Antibody mutations against a Chryseobacterium head decoration protein

The target is the head decoration protein from Chryseobacterium: MSKLGLKKTVVAGDKIIFAHVLETALGGFVLDTTGLTVGDKLLAGTAFSYDEATRMAKPDQTNPKGLLYEDVVIDSATSVDIVLRGTVYANRIPALTDALKAKMPQIIFSLSK

The starting antibody Fv, with each chain numbered sequentially: VH: QVQLVQSGAEVKKPGSSVKVSCKASGGFFDYSYLSWVRQAPGQGLEYLGYIDIFYDTARYNQKFKGRVTITADKSTSTAYMELSSLRSEDTAVYYCARGGNAFVVSTGLSYWGQGTMVTVSS VL: DVVMTQSPLSLPVTLGQPASISCRSSQSLVDSDGDTDLYWFQQRPGQSPRRLIYKASNRDSGVPDRFSGSGSGTDFTLKISRVEAEDVGVYYCMQDVEDLDTFGQGTKLEIK

Co-folded model of the target and the binder:
Amino acid sequence: MSKLGLKKTVVAGDKIIFAHVLETALGGFVLDTTGLTVGDKLLAGTAFSYDEATRMAKPDQTNPKGLLYEDVVIDSATSVDIVLRGTVYANRIPALTDALKAKMPQIIFSLSK
Amino acid sequence: QVQLVQSGAEVKKPGSSVKVSCKASGGFFDYSYLSWVRQAPGQGLEYLGYIDIFYDTARYNQKFKGRVTITADKSTSTAYMELSSLRSEDTAVYYCARGGNAFVVSTGLSYWGQGTMVTVSS
Amino acid sequence: DVVMTQSPLSLPVTLGQPASISCRSSQSLVDSDGDTDLYWFQQRPGQSPRRLIYKASNRDSGVPDRFSGSGSGTDFTLKISRVEAEDVGVYYCMQDVEDLDTFGQGTKLEIK
Repeated sequence: MSKLGLKKTVVAGDKIIFAHVLETALGGFVLDTTGLTVGDKLLAGTAFSYDEATRMAKPDQTNPKGLLYEDVVIDSATSVDIVLRGTVYANRIPALTDALKAKMPQIIFSLSK
Repeated sequence: QVQLVQSGAEVKKPGSSVKVSCKASGGFFDYSYLSWVRQAPGQGLEYLGYIDIFYDTARYNQKFKGRVTITADKSTSTAYMELSSLRSEDTAVYYCARGGNAFVVSTGLSYWGQGTMVTVSS
Repeated sequence: DVVMTQSPLSLPVTLGQPASISCRSSQSLVDSDGDTDLYWFQQRPGQSPRRLIYKASNRDSGVPDRFSGSGSGTDFTLKISRVEAEDVGVYYCMQDVEDLDTFGQGTKLEIK
């Protein structure tokens, strides 16, 4: 098990992160790789912001707009989809804090497993 | 881009301690794993351990257990490695290196500091 | 502990010729996700190590295509299809399948 990645505690197959997806950001975005390593897998449920003028999106735990919809491999041409409204399984969200939850009031963080 | 800048070279007496710093820039320090690796003159790379900065938990190579302490200060985006009870065979270049973040699956040590020479001599 | 064994430890090569470096692990490097946690690093004289290959066979951005990684399980190879002068240095394999990384001994590549 890789010590520097997500500890795999999930059952066989991918865990479902979103119980319901009600709204995603329109138009598609390209990943801003600043501070990220090409070749890493960026995990679904990561808090994200985006810039509608540049169509760039990045991980952002300070001013998030939503959550990454699915795992992506980090590359300069990678497209990302961002969930703005819905219900997620809180225990499956990377680096989740109460402060982060409070910044995304349109997302319901369920404690159900 | 991620950059790792280490503190300057040190000359130490046997039995003393050294604390090397590694200042990170380029984002996501608080969510990072940061490793320490050393290289004695003319020798290969030797892994010392790492810290998961988000959870503030460190893991150490058992060879160095009890002598190595790895910490991080989120407010300054700086990691530290302290090696105690120094011996002449601890003379080496000490590197910090960074791989993944808490929200990525790591692909190894993709960013490296410039190295800090620590010389232990009488 | 996962022991990483490289061969050869010294590799003199004529410019323009291929080079091949072997790395063997004491146990499988396939993790629970099915990834192969084997990495190759280059250390040029006087420099910090630089990652060349991640997850056994993937070149990092900016690494020339003359470098390739292959292998699976416990046996891995780094190949340089045509050695150039700037390829001089020491090459290390590293495993990341267990919690703590371990490195091979290094292979010193020299131009003869």

All structures and outcomes here come from computation, not from experiment.

1. Q: What do heavy F103D and light E98Y do together? Heavy F103, in CDR-H3, rests against target L42, T46, P59 and P94 and shares a backbone hydrogen bond with target L43. Light E98, in CDR-L3, has no consistent contact. A: The mutant underperforms in silico, so the starting design stays. No reliable binding pose emerges. Putting a charged aspartate on a largely hydrophobic patch is the likely cost, though the light mutation may contribute.

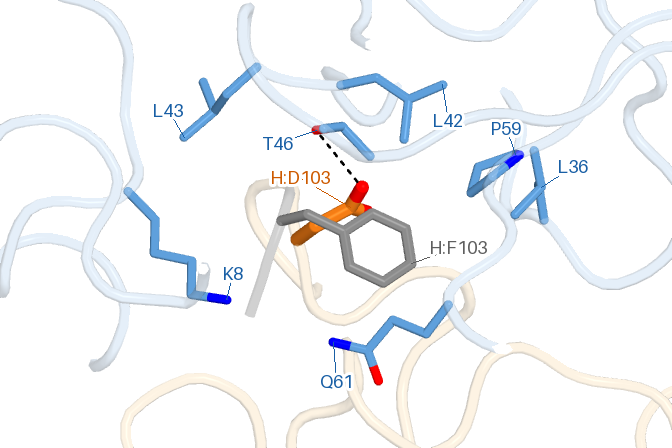
Heavy F103D, with the old side chain in gray, the new one in orange and target residues including L42, L43, T46 and P59 in blue. In every panel, a dashed line is a polar contact in that particular model; the description keeps to bonds found in a majority of the models.

2. Q: How does heavy A102V fare? This CDR-H3 alanine only grazes target L43, P94 and A95. A: Computed binding goes up sharply, making this the best design so far. The valine brushes the same residues, while light R51 gains a hydrogen bond to the backbone of target V38 and heavy F103 loses its packing against target P94. The local contacts hardly explain so large a gain, but a beta-branched side chain may help hold the loop in a favorable shape.

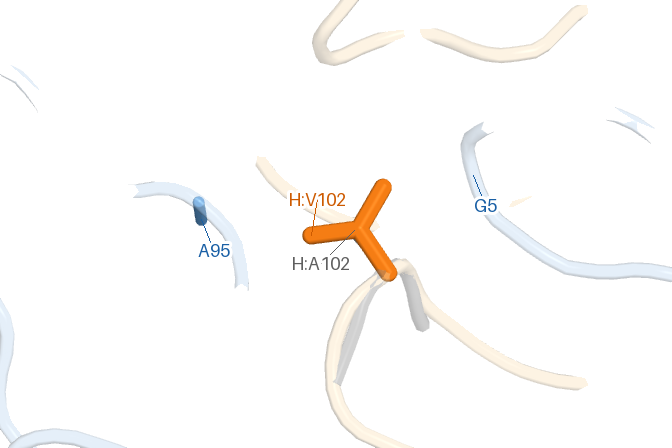
Heavy A102V beside target G5 and A95.

3. Q: What about heavy V105H with light D96M? Heavy V105, in CDR-H3, lies against target K41, and their backbones are hydrogen bonded. Light D96, in CDR-L3, forms a salt bridge with target K3. A: The pair is predicted to be neutral and is not kept. The pose shifts and the methionine only skims target K3, but the histidine preserves both the packing and the bond with target K41. A backbone bond needs no particular side chain, which may explain the tolerance.

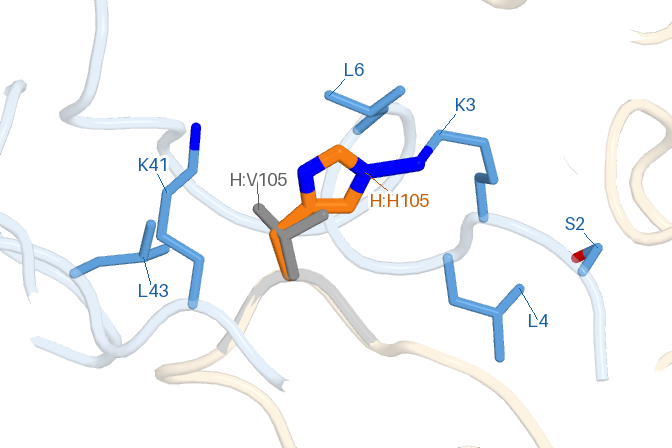
Heavy V105H among target residues including K3, K41 and L43.

4. Q: What happens with heavy G99Y? This CDR-H3 glycine makes only faint contact with target T37 and D40. A: The mutation is predicted to destabilize the complex severely, and the glycine stays. The mutant cannot be placed on the target with confidence. Possibly the base of the loop has no room for a ring, or it needs a backbone conformation that glycine adopts more easily.

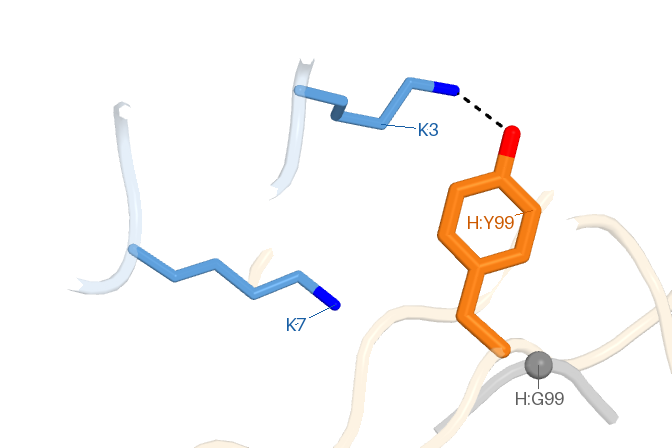
Heavy G99Y with target K3 and K7.

5. Q: What is the effect of heavy V104W? The valine, in CDR-H3, nestles against target D40, K41 and L42. A: Computed binding goes down steeply, so the mutation is dropped. There is no dependable pose to inspect. The valine sits between the residues that bond to the target's backbone, and a bulky tryptophan there may push the two backbones apart.

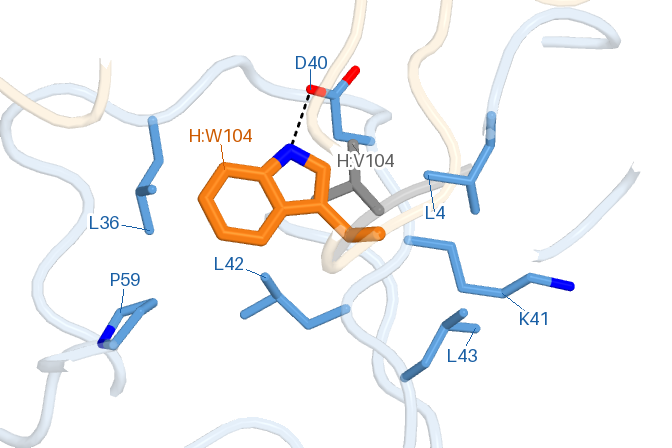
Heavy V104W amid target residues including L36, D40, K41 and L42.

6. Q: Where does heavy D52N lead? This CDR-H2 aspartate forms a salt bridge with target K7. A: The mutant outperforms the best design so far in silico and takes its place. The asparagine is similar in size but uncharged, and it gives up the salt bridge without finding another lasting contact. The contacts do not explain the gain, but they show that a modelled salt bridge can be dispensable.

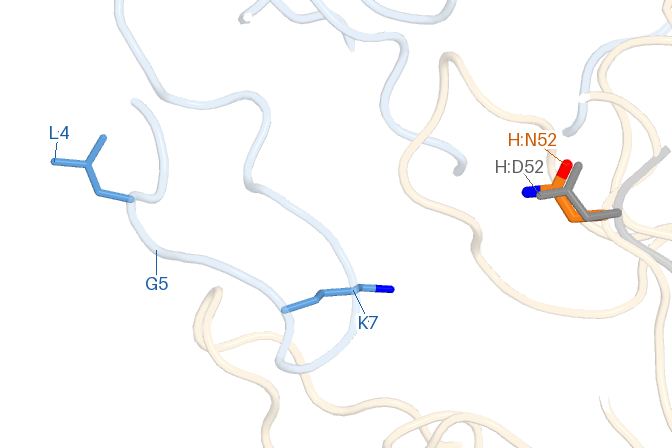
Heavy D52N near target L4, G5 and K7.

7. Q: How do heavy V105A and heavy S106G play out in CDR-H3? Heavy V105 leans on target K7 and K41 and bonds to the latter's backbone, while heavy S106 just reaches target D40. A: Together they are predicted to be strongly deleterious, and neither is carried forward. The mutant has no trustworthy pose. Alanine offers less packing surface and glycine makes a loop more flexible, so either or both could unsettle the backbone pairing.

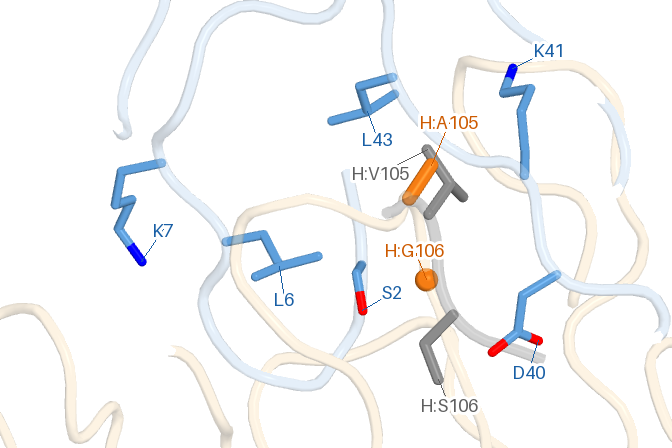
Heavy V105A and heavy S106G with target residues including K7, D40 and K41.

8. Q: What does heavy N52E do? The CDR-H2 asparagine has no persistent partner on the target. A: Computed binding is about the same, so the asparagine remains. The glutamate finds no partner either, and elsewhere light D33 comes near the like-charged target D14. Since an acidic residue is tolerated here, the earlier gain from replacing aspartate probably involves more than removing a charge.

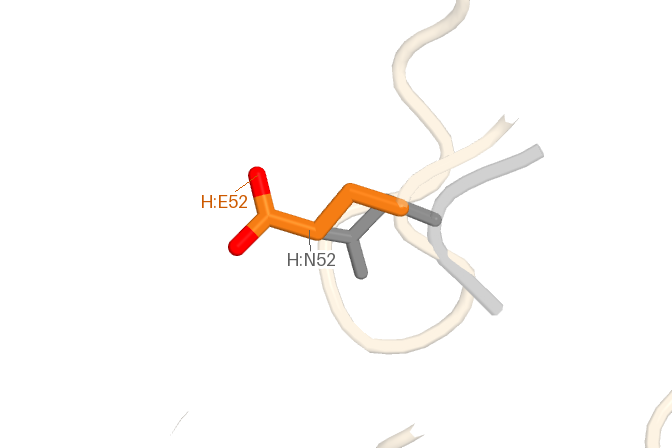
Heavy N52E, with no target residue near enough to be shown.

9. Q: And heavy F54I? This CDR-H2 phenylalanine sits against target A95. A: The mutant underperforms badly in silico and is set aside. Its placement on the target is too uncertain to read contacts from. Isoleucine is also hydrophobic, so the loss suggests that this target loop prefers the reach and flat face of an aromatic ring.

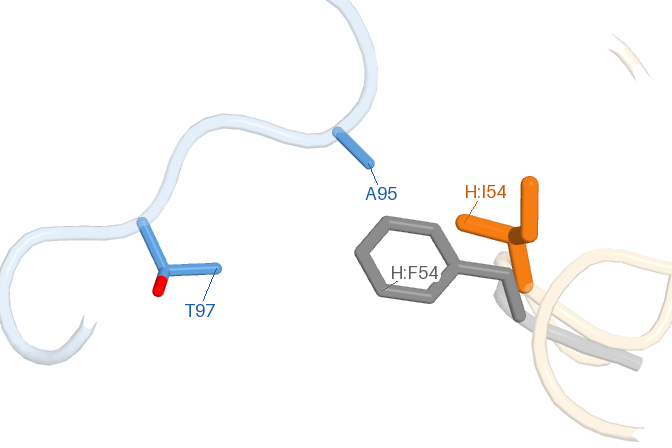
Heavy F54I, overlaid on the earlier design's pose, with target A95 and T97.

10. Q: What comes of pairing heavy N101L with light D37R? Heavy N101, in CDR-H3, lightly brushes target L36, and light D37, in CDR-L1, does the same to target K7. A: The pair is predicted to stabilize the complex, and both mutations join the best design so far. The pose shifts, leaving the leucine in slight contact with target G35 and L36 and the arginine without a regular partner. Heavy V104 no longer packs against target K41. Leucine may suit this nonpolar spot, and arginine may alter the local electrostatics, but neither can be credited alone.

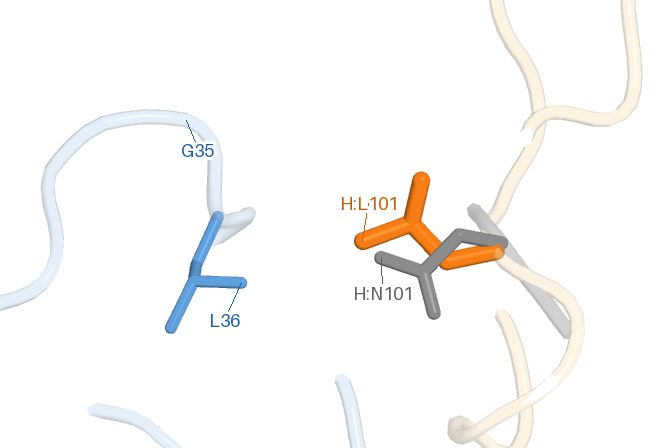
Heavy N101L next to target G35 and L36.

11. Q: How does the design respond to heavy G26L and light S32L? Heavy G26, in CDR-H1, grazes target T34 and G35, while light S32, in CDR-L1, holds no stable contact. A: The mutant performs about as well as the best design so far in silico and is not adopted. Heavy L26 still only grazes the same residues. Light L32 just reaches target V11, against which light D31 now packs. These positions seem too peripheral for added hydrophobic bulk to count for much.

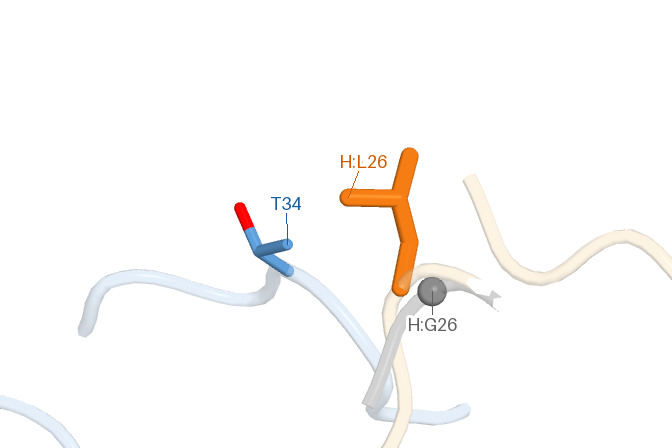
Heavy G26L beside target T34.

12. Q: What if heavy Y31M is combined with heavy N52E? Heavy Y31, in CDR-H1, rests on target Q61, and heavy N52 has no consistent contact. A: The predicted effect is neutral, so neither is kept. Methionine takes over the packing against target Q61, glutamate again stays unengaged, and heavy F103 gains contact with target L36. The contact at heavy position 31 apparently does not require a ring.

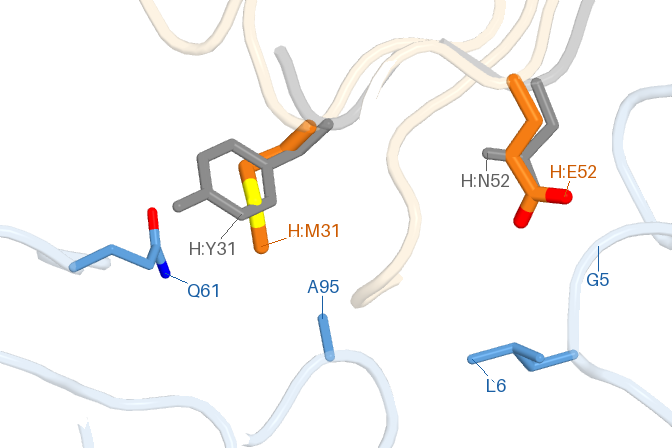
Heavy Y31M and heavy N52E with target G5, L6, Q61 and A95.

13. Q: What follows from heavy T107R plus light S32Y? Heavy T107, in CDR-H3, lies against target G39 and hydrogen bonds to target D40 through both backbone and side chain. Light S32 has no regular partner. A: Computed binding goes down, and the pair is discarded. The arginine forms a salt bridge with target D40, bonds to the backbone of target G39 and packs against both, while the tyrosine makes no lasting contact. However, the pose shifts, light D33 loses its salt bridge with target K41, and light R51 loses its bond to target V38. Accommodating the long arginine may cost more than its contacts return, although its effect is not isolated.

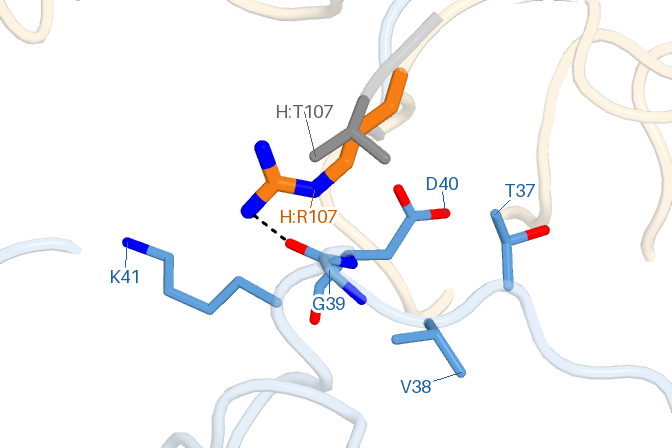
Heavy T107R along target T37, V38, G39, D40 and K41.

14. Q: How does heavy F54W compare? The CDR-H2 phenylalanine now lies against target A95 and T97. A: Computed binding is essentially unchanged, and the phenylalanine stays. Tryptophan covers the same residues. Set beside the isoleucine result, this suggests that an aromatic face matters here and that a larger one adds little.

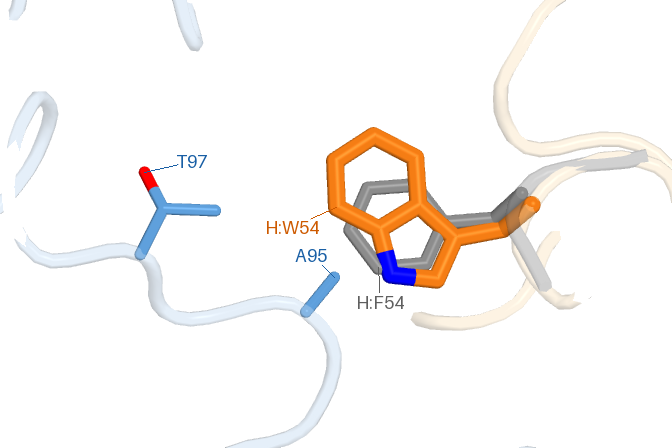
Heavy F54W with target A95 and T97.

The best design overall is mutant 10, which carries heavy D52N, N101L and A102V along with light D37R. It far outperforms the starting design in silico, and its interface is predicted with confidence.

Its sequence is: VH: QVQLVQSGAEVKKPGSSVKVSCKASGGFFDYSYLSWVRQAPGQGLEYLGYINIFYDTARYNQKFKGRVTITADKSTSTAYMELSSLRSEDTAVYYCARGGLVFVVSTGLSYWGQGTMVTVSS VL: DVVMTQSPLSLPVTLGQPASISCRSSQSLVDSDGDTRLYWFQQRPGQSPRRLIYKASNRDSGVPDRFSGSGSGTDFTLKISRVEAEDVGVYYCMQDVEDLDTFGQGTKLEIK

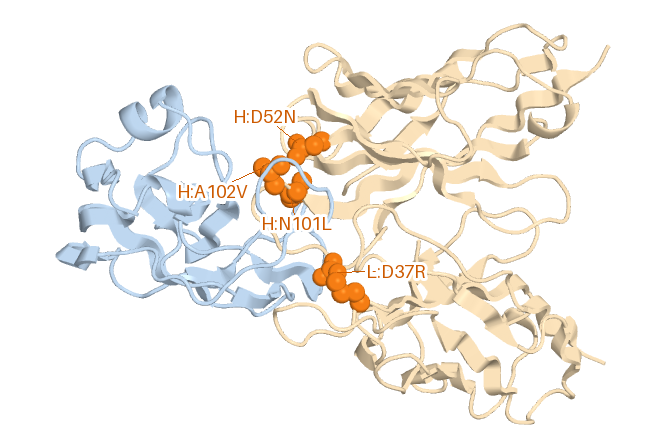
The whole final complex, with the target in pale blue, the antibody in pale orange and side chains that differ from the start as orange spheres.

What does this target want from a binder? The predictions favor a CDR-H3 that runs along target residues 39 to 43, with heavy F103 and V105 bonding backbone to backbone with target L43 and K41. They point to a large hydrophobic side chain at heavy 103, facing target L42, T46 and P59, and a compact one at heavy 104. Heavy 105 appears to accept valine or histidine. Valine is strongly preferred to alanine at heavy 102, where it ends up against target A95. Small hydroxyl side chains, heavy T107 and S110, supply hydrogen bonds to target D40 and T37.

Around that core, the predictions favor an aromatic ring at heavy 54, tyrosine or methionine at heavy 31, asparagine or glutamate over aspartate at heavy 52, and heavy L101 together with light R37. Heavy V2, F28, R98 and Y111 hold the target loop at G35 and L36, while light D33, R51 and Y54 engage target K41, V38 and G39, respectively, though none of these positions is varied here.

The predictions argue against a bulky ring at heavy 99 or 104 and against isoleucine at heavy 54. Less certainly, because the evidence comes from paired mutations, they also disfavor aspartate at heavy 103, trimming heavy 105 and 106 together, and arginine at heavy 107.